# Reading a Nanobody Interface, One Substitution at a Time

The site poses a mixed chemical problem. An acidic stretch of helix runs into a loop containing a histidine and a proline, with a greasy strand close by. A binder has to satisfy charge and exposed backbone in one place and cover nonpolar surface in another, all with a few short loops.

The target is a bacterial DUF5615 domain-containing protein, and the binder is a nanobody, a single antibody domain that makes contact through three loops (CDR1, CDR2 and CDR3) and parts of its framework. Every structure and every verdict on binding here comes from computational prediction; nothing has been measured at the bench.

Target sequence: MRVLFDQGTPAPLRHALIGHSVETAFELGWGTLQNGALIAAAEAEGFEVFVTTDKNLKYQQNLAGRRLAVVVLSTTSWPRIRAVTAKVLEAVESAHPGSFIEVSVE

Starting nanobody: EVQLVESGGGLVQAGGSLRLSCVASGITISDRYMAWYRQPPGNERDWVATIGLTATYYADSVKGRFTVSRDNAKNTLYLQMNSLEPEDTATYYCWDNRSKIWGQGTLVTVSS

The predicted pose of the binder on its target:
């Protein structure tokens, strides 16, 4: 799948997403886009999964009828995320059009 | 050819329960990421639940009330719906993420 990381998502996580095409908001020049603008840009460019650390996204955006799937990580900490990369990969693999999946990272 | 056939819908009173079935052919569901969606009358299709290989995920509106499961021997996906509310009224669809195939849907009507 084509996967977009927001700025809060640790870039090294991309190496655990085997079989997926990962790009970051920074790499695309989208580092200043917020929430709705970032989601709209992701859909316009044909991204399928949006990985974010912004837990408030579901309260800010109407995701009904959208194709973009969202995976939310509960922390920005790479050391903590690195310990559960298999769990993150499962969540990305489980992403469906319009889904909103939260991954709890201790 | 991949086919998904939903069944088990019907009329039920609020507080009631139903179990929906999705029988798959042309695929083996045991290694698939599959989902239930619902389309309320006059509205968009909404994601309801996903069953992955090791975990299940639910939309907030159904958490604690709905359970997705599979029976690999019958190649069948289930959605157990408890504590039904009128807002759960919709046509329910199953979805296979790999083949990107919808079923035909089964109508659930919840009366107050």
């Amino acid at each position: 799948m084509r996967v977009l990381f927001d700025q809060g998502t640790p870039a090294p996580l991309r190496h655990a997403l085997i079989g997926h095409s990962v790009e970051t908001a920074f790499e695309l020049g989208w580092g200043t886009l917020q929430n709705g603008a970032l989601i709209a840009a992701a859909e316009a460019e044909g991204f399928e999964v949006f990985v974010t650390t912004d837990k408030n996204l579901k309260y800010q955006q109407n995701l009904a009828g959208r194709r973009l799937a969202v995976v939310v990580l509960s922390t920005t900490s790479w050391p903590r995320i690195r310990a559960v990369t298999a769990k993150v990969l499962e969540a990305v693999e489980s992403a469906h059009p319009g889904s909103f999946i939260e991954v709890s990272v201790e | 050819e991949v086919q998904l056939v939903e069944s088990g819908g019907g009329l039920v009173q609020a507080g009631g329960s139903l179990r929906l079935s999705c029988v798959a052919s042309g695929i083996t569901i045991s290694d698939r990421y599959m989902a239930w969606y619902r389309q309320p009358p006059g509205n968009e299709r909404d994601w309801v639940a996903t069953i992955g290989l090791t975990a299940t995920y639910y939309a907030d509106s159904v958490k604690g009330r709905f359970t997705v499961s599979r029976d690999n021997a019958k190649n069948t996906l289930y959605l157990q719906m408890n504590s039904l509310e009128p807002e759960d009224t919709a046509t329910y669809y199953c979805w296979d993420n790999r083949s990107k195939i919808w079923g035909q849907g089964t109508l659930v009507t919840v009366s107050s």

Residues are numbered sequentially along each chain, so the nanobody numbers follow no antibody scheme.

## The site and the starting nanobody

On the target, E90, E93 and S94 lie on the helix, A95 to S99 form the loop, and F100 and I101 begin the strand. In the starting model, the binder's D60 forms a salt bridge with target K58, W47 packs against S99 and F100, and W95 covers H96 and P97. Each step below modifies the current lead, and its substitutions are carried forward only if the result becomes the new lead.

## CDR2 and CDR3 along the acidic helix

Step 1 makes T54S in CDR2. It comes out level with the starting design in the prediction, so the start remains the current lead. T54 hydrogen-bonds to target E90 through both its backbone and its side chain, and S54 does the same. Binder Y33 also gains packing against E90. The likely reason for the tie is that serine keeps threonine's hydroxyl and gives up only a methyl group.

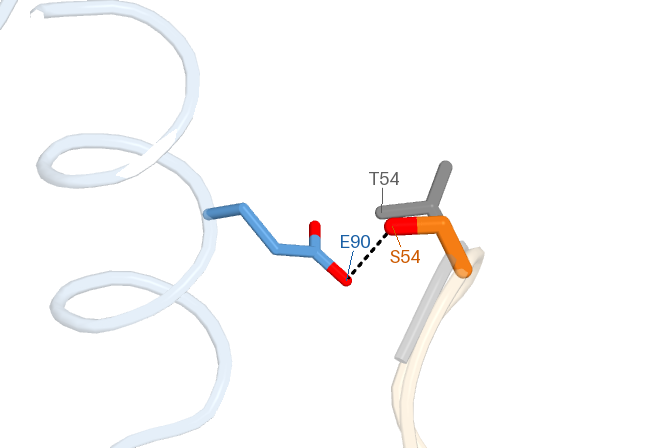
T54S in close-up beside target residue E90, with the old side chain in gray, the new one in orange and the target in blue. These views use one predicted model apiece and draw its polar contacts as dashes; the discussion ignores those that don't recur across predictions.

Step 2 combines T54A in CDR2 with N97R in CDR3. The pair is predicted to improve binding and becomes the current lead. A54 loses the side-chain hydrogen bond to E90 but keeps the backbone one, and now packs on E90. At 97, asparagine's side chain bonded to the backbone of A95; arginine's reaches the backbone of both E93 and A95 and packs on M1 and H96. Y33 gains a hydrogen bond to E93. A positive charge plausibly suits this acidic neighborhood, but the step cannot divide the credit between the two substitutions.

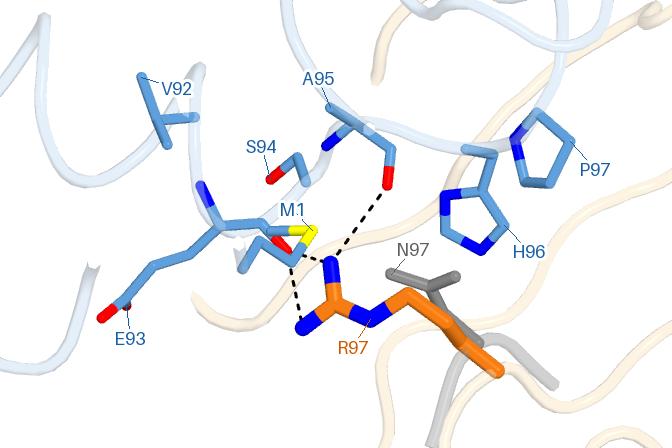
N97R in close-up, with target residues M1, V92, E93, S94, A95, H96 and P97.

Step 3 makes T50I in CDR2. It outperforms the current lead in silico and replaces it. T50 packs on S94 and H96 and hydrogen-bonds to H96; I50 keeps the packing and gives up the bond. Elsewhere in the binder, Y37 now packs on H96, and E44 on A64 and G65. The inference is that extra nonpolar surface is worth more here than one polar contact.

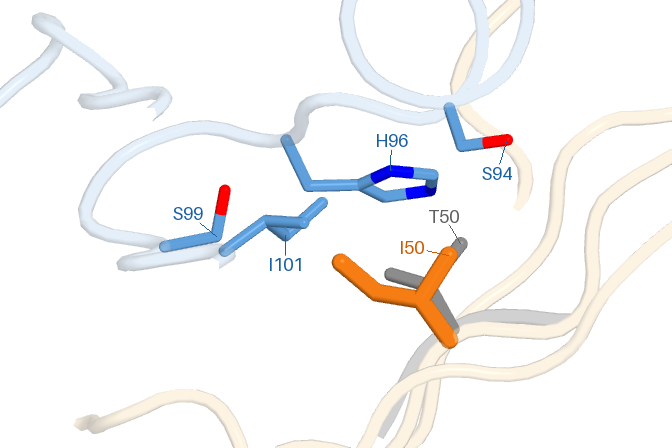
T50I in close-up, with target residues S94, H96, S99 and I101.

Step 4 makes A55Y, also in CDR2. By the score it is neither superior nor inferior, and the lead stays as it was. A55 offers E90 a backbone hydrogen bond. Y55 loses that bond, but its side chain packs on K87 and E90. The simplest reading is an even trade, a polar contact exchanged for the surface of a large ring.

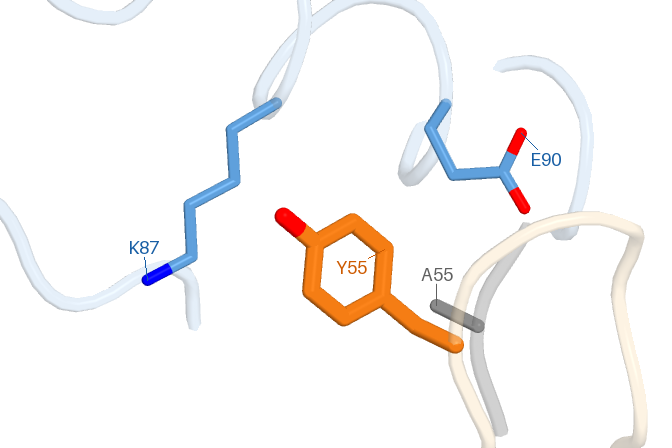
A55Y in close-up, with target residues K87 and E90.

## CDR3 and CDR1 around E93 and H96

Step 5 makes R97Y in CDR3. It is predicted to destabilize the complex severely, and R97 stays. The arginine had packed on M1 and H96 while its side chain bonded to the backbone of E93 and A95. With tyrosine, the model no longer places the binder reliably, so there are no new contacts to read. Tyrosine lacks arginine's positive charge, which may matter beside an acidic helix.

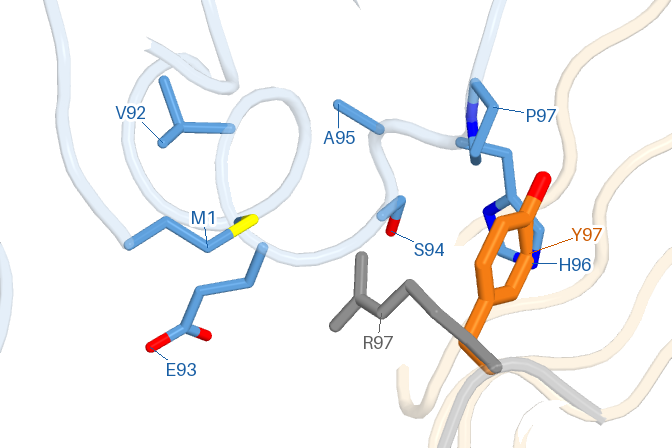
R97Y laid onto the earlier design's pose, with target residues M1, V92, E93, S94, A95, H96 and P97.

Step 6 joins Y33F in CDR1 to G52V in CDR2. The double variant falls far behind in the prediction and is dropped. Y33 had bonded to E93 and packed on E93 and S94, while G52 made only slight contact with E90 and S94. Phenylalanine lacks the hydroxyl needed for the E93 bond, and valine adds bulk where there was none. Either could be to blame, and the step does not separate them.

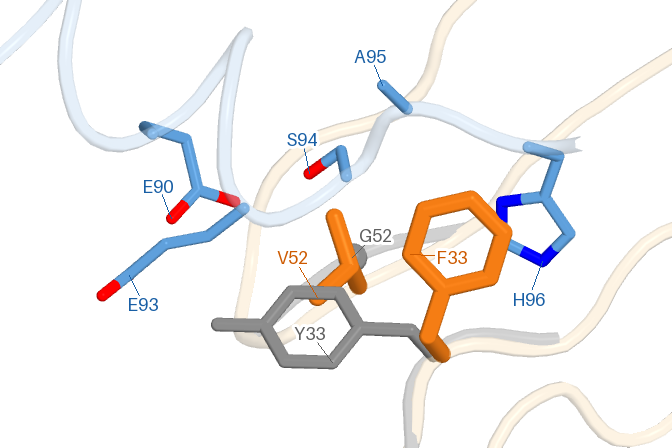
Y33F and G52V laid onto the earlier design's pose, with target residues E90, E93, S94, A95 and H96.

Step 7 pairs A35S in CDR1 with Y57L in CDR2. It strongly underperforms the current lead in silico, which is left unchanged. A35 had packed on H96, and Y57 on S94 and I101. Neither replacement has a trustworthy placement. Leucine gives up tyrosine's aromatic ring, a possible cause, but the serine came with it and the blame remains shared.

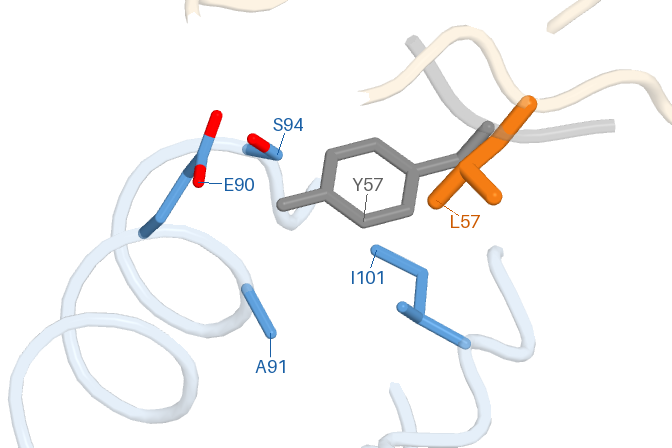
Y57L in close-up, with target residues E90, A91, S94 and I101.

Step 8 makes R97D in CDR3. It is predicted to impair binding badly, so the arginine is retained. The same contacts are at stake as in step 5: packing on M1 and H96, and side-chain bonds to the backbone of E93 and A95. Here the inference is straightforward, since aspartate puts a negative charge near E93, where like charges repel.

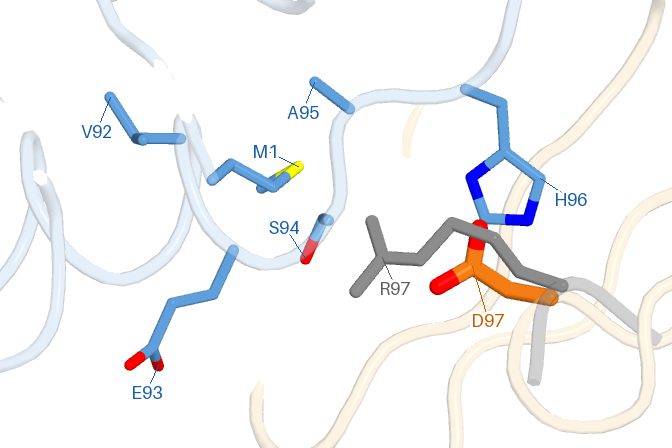
R97D laid onto the earlier design's pose, with target residues M1, V92, E93, S94, A95 and H96.

## The H96 surface and its neighbors

Step 9 makes A35P in CDR1. It is superior by the score and becomes the current lead. The contacts explain little: P35 packs on H96 just as A35 did, and Y37 actually loses its packing there. Proline does restrict the backbone, so a stiffer loop is one possible reason, though the contacts cannot confirm it.

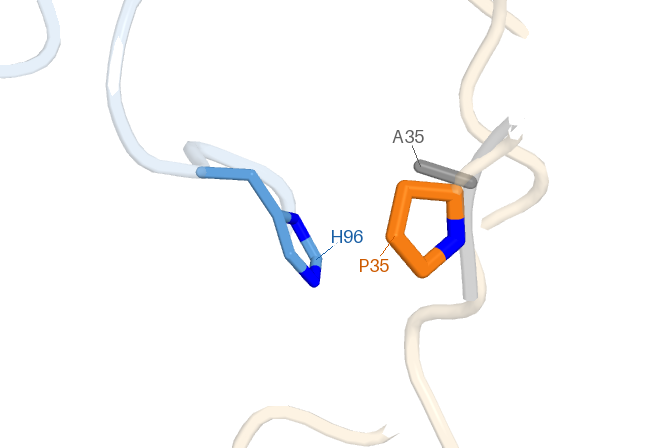
A35P in close-up, with target residue H96.

Step 10 joins Y33N in CDR1 to G52P in CDR2. The pair is inferior by a wide margin in the prediction, and the lead holds. Besides its side-chain bond to E93 and its packing on E93 and S94, Y33 makes a backbone hydrogen bond to H96. Asparagine is polar but much smaller and has no ring, so it probably cannot supply the same packing. The proline at 52 is an equally open suspect.

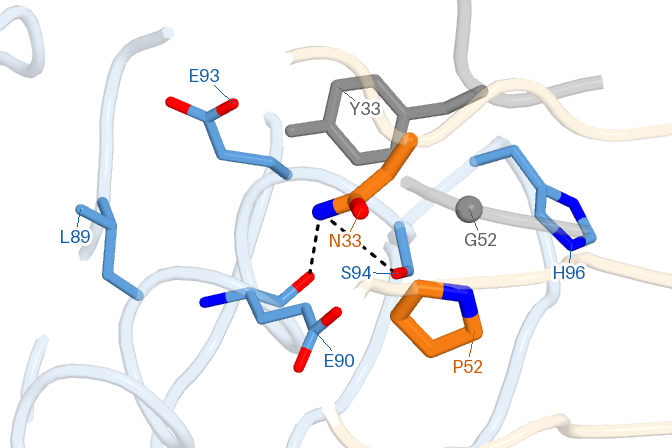
Y33N and G52P in close-up, with target residues L89, E90, E93, S94 and H96.

Step 11 repeats R97Y, this time with P35 in the background. Again it is predicted to destabilize the complex severely, and the lead is unchanged. In this lead, R97 also hydrogen-bonds to H96, in addition to its earlier contacts. The change at 35 does not rescue tyrosine, which fits the idea that a neutral ring is a poor stand-in for arginine here.

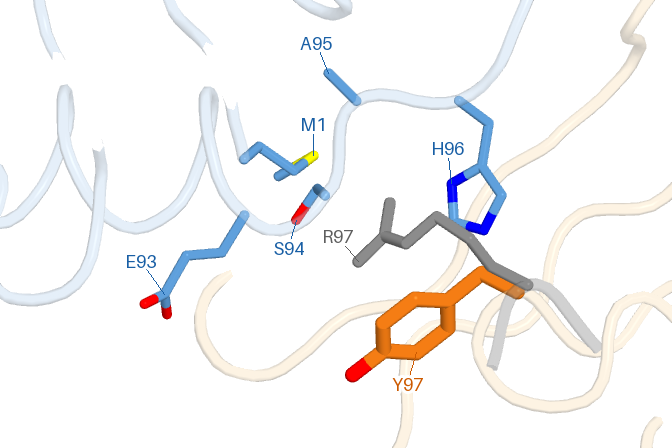
R97Y laid onto the earlier design's pose, with target residues M1, E93, S94, A95 and H96.

Step 12 makes P35Y in CDR1. It comes out far behind in the prediction, and P35 is kept. Proline's role is simply to pack on H96, a contact that alanine also made. Tyrosine is far larger than either, so the probable problem is a lack of room, although no dependable model shows where the ring would go.

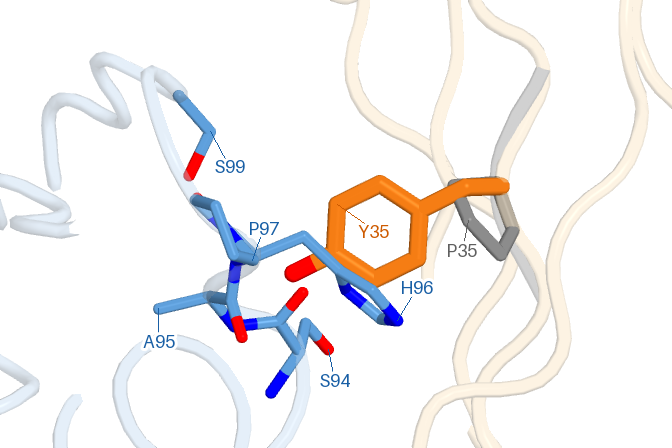
P35Y laid onto the earlier design's pose, with target residues S94, A95, H96, P97 and S99.

## The CDR2 loop facing E90

Step 13 combines G52N and L53F, neighbors in CDR2. Together they are predicted to impair binding heavily, and neither is carried forward. G52 barely meets E90 and S94, while L53 bonds to E90 through its backbone. Both substitutions add size close to the helix, which may disturb that approach, but the pair leaves open which one matters.

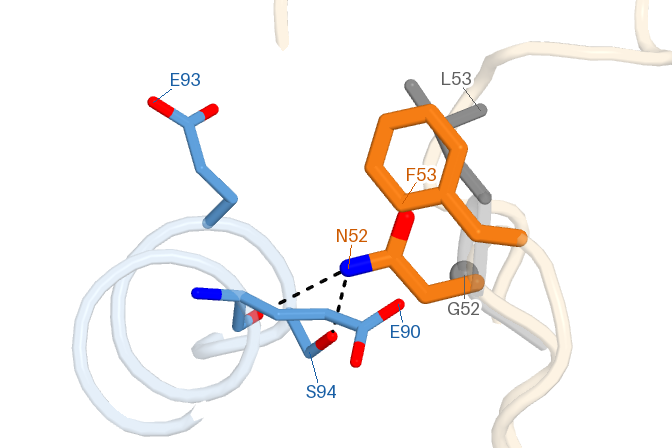
G52N and L53F in close-up, with target residues E90, E93 and S94.

Step 14 makes L53Y alone. It underperforms in silico by a large margin, and L53 remains. This time nothing else has changed, so the loss belongs to position 53. The recorded contact is a backbone hydrogen bond to E90, which tyrosine could in principle also make. The side chain's bulk is therefore the likelier obstacle.

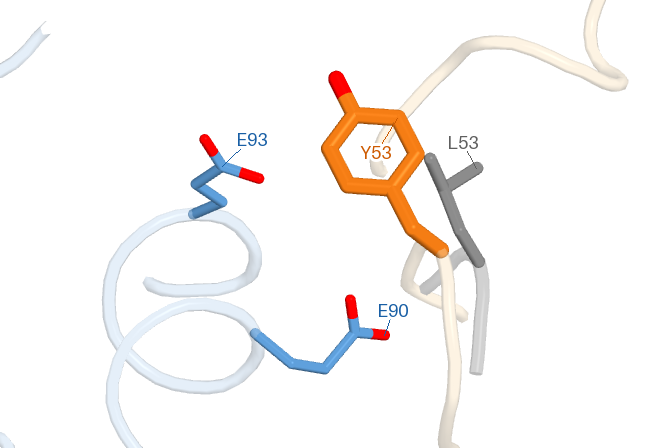
L53Y laid onto the earlier design's pose, with target residues E90 and E93.

Step 15 pairs Y33K in CDR1 with Y57I in CDR2. The double variant is far inferior by the score, and both tyrosines stay. Lysine brings a positive charge toward E93, which sounds attractive, yet it lacks the ring that packs on E93 and S94. Y57's packing on S94 and I101 is disturbed in the same step. Losing two aromatic rings at once is a reasonable explanation, but not a divisible one.

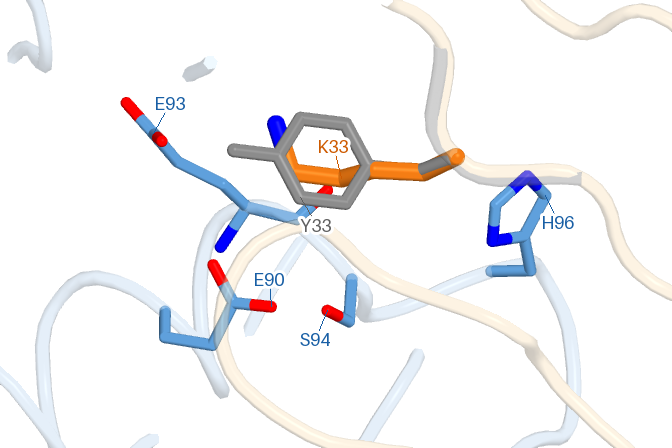
Y33K laid onto the earlier design's pose, with target residues E90, E93, S94 and H96.

## CDR3 and the S94 to H96 patch

Step 16 makes R97W in CDR3. It is predicted to destabilize the complex strongly, leaving the lead in place. Arginine's packing on M1 and H96 might seem replaceable by a large ring, but its bonds to H96 and to the backbone of E93 and A95 are harder to replace. Tryptophan, like tyrosine, carries no positive charge, and that shared lack is the plainest inference.

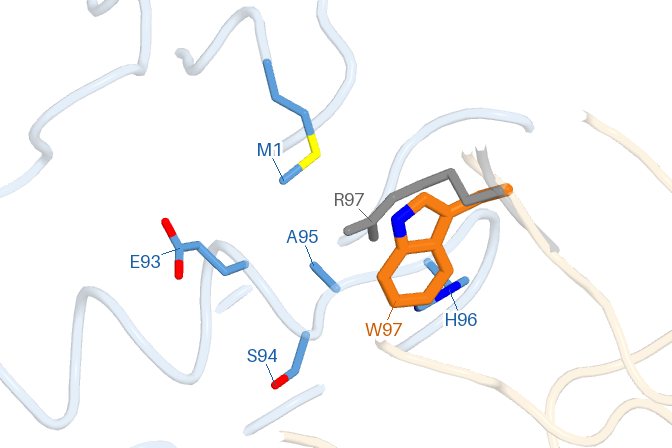
R97W laid onto the earlier design's pose, with target residues M1, E93, S94, A95 and H96.

Step 17 combines I50T and A54S, both in CDR2. The pair falls well behind in the prediction, and the lead stands. Threonine gives up some of the nonpolar surface that isoleucine lays on S94 and H96, in keeping with step 3. Yet T50 and S54 sat together in step 1 without harm, so the contacts do not explain why the drop is so large here.

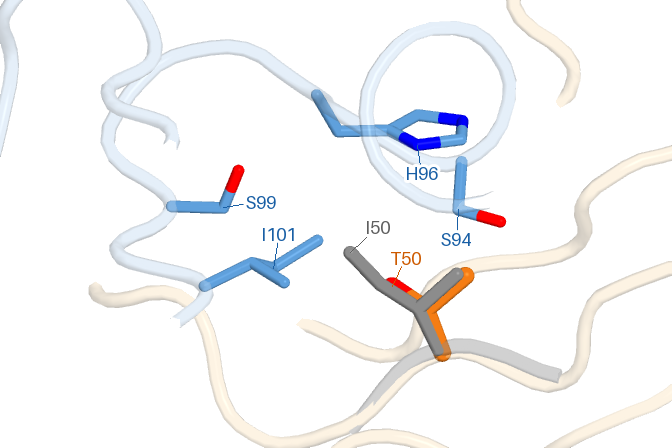
I50T laid onto the earlier design's pose, with target residues S94, H96, S99 and I101.

Step 18 joins I50L to L53R in CDR2. It is predicted to impair binding greatly, and neither substitution is kept. Leucine is as greasy as isoleucine, so I50L looks the milder change. Arginine at 53 is much larger than leucine, and bulk there already failed alone in step 14. That makes R53 the likelier cause, though this step does not isolate it.

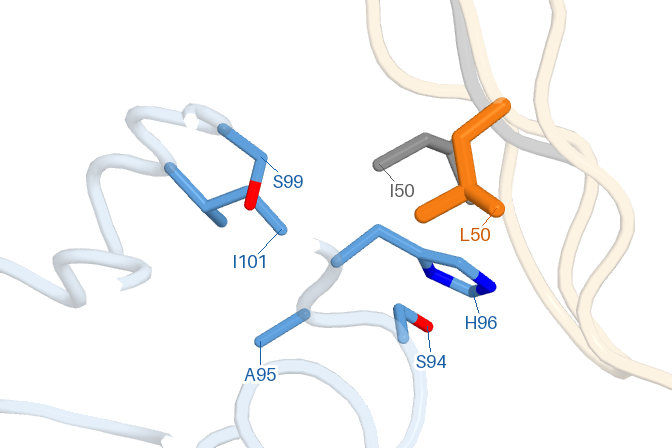
I50L in close-up, with target residues S94, A95, H96, S99 and I101.

## What this target asks of a binder

The overall best is the lead set in step 9, which carries T50I, T54A, N97R and A35P. It is predicted to be far superior to the starting nanobody.

Final nanobody: EVQLVESGGGLVQAGGSLRLSCVASGITISDRYMPWYRQPPGNERDWVAIIGLAATYYADSVKGRFTVSRDNAKNTLYLQMNSLEPEDTATYYCWDRRSKIWGQGTLVTVSS

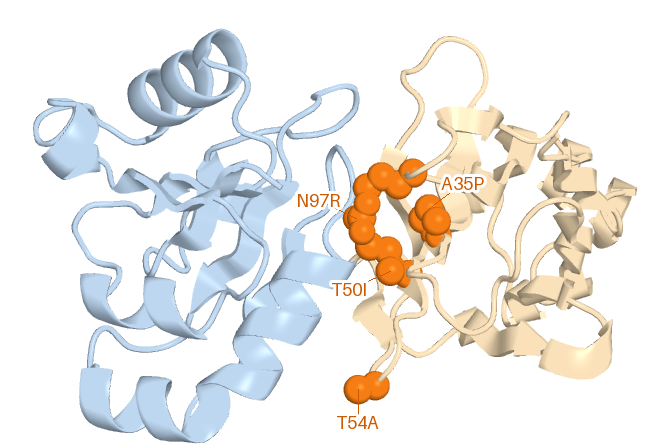
The whole final complex, with the target in pale blue, the binder in pale orange and the side chains that differ from the start as orange spheres.

The predictions favor arginine at 97, where it meets M1, E93, A95 and H96. Tyrosine, tryptophan and aspartate all failed there, so aromatic or acidic replacements are best avoided. Arginine's own gain, however, arrived together with T54A.

At 50, they favor a nonpolar side chain against S94 and H96: isoleucine beat threonine alone, while leucine was never tested by itself. At 35, they favor something compact against H96. Proline beat alanine, tyrosine failed, and serine's case is clouded by its partner.

Along E90, small residues at 54 are tolerated, and 55 accepts either alanine or tyrosine. Leucine is favored at 53, where tyrosine alone was costly. Keeping glycine at 52 and tyrosine at 33 and 57 is the cautious choice, since every replacement failed, but always in company. W47, D60 and W95 hold contacts throughout and were never varied, so their importance is only inferred.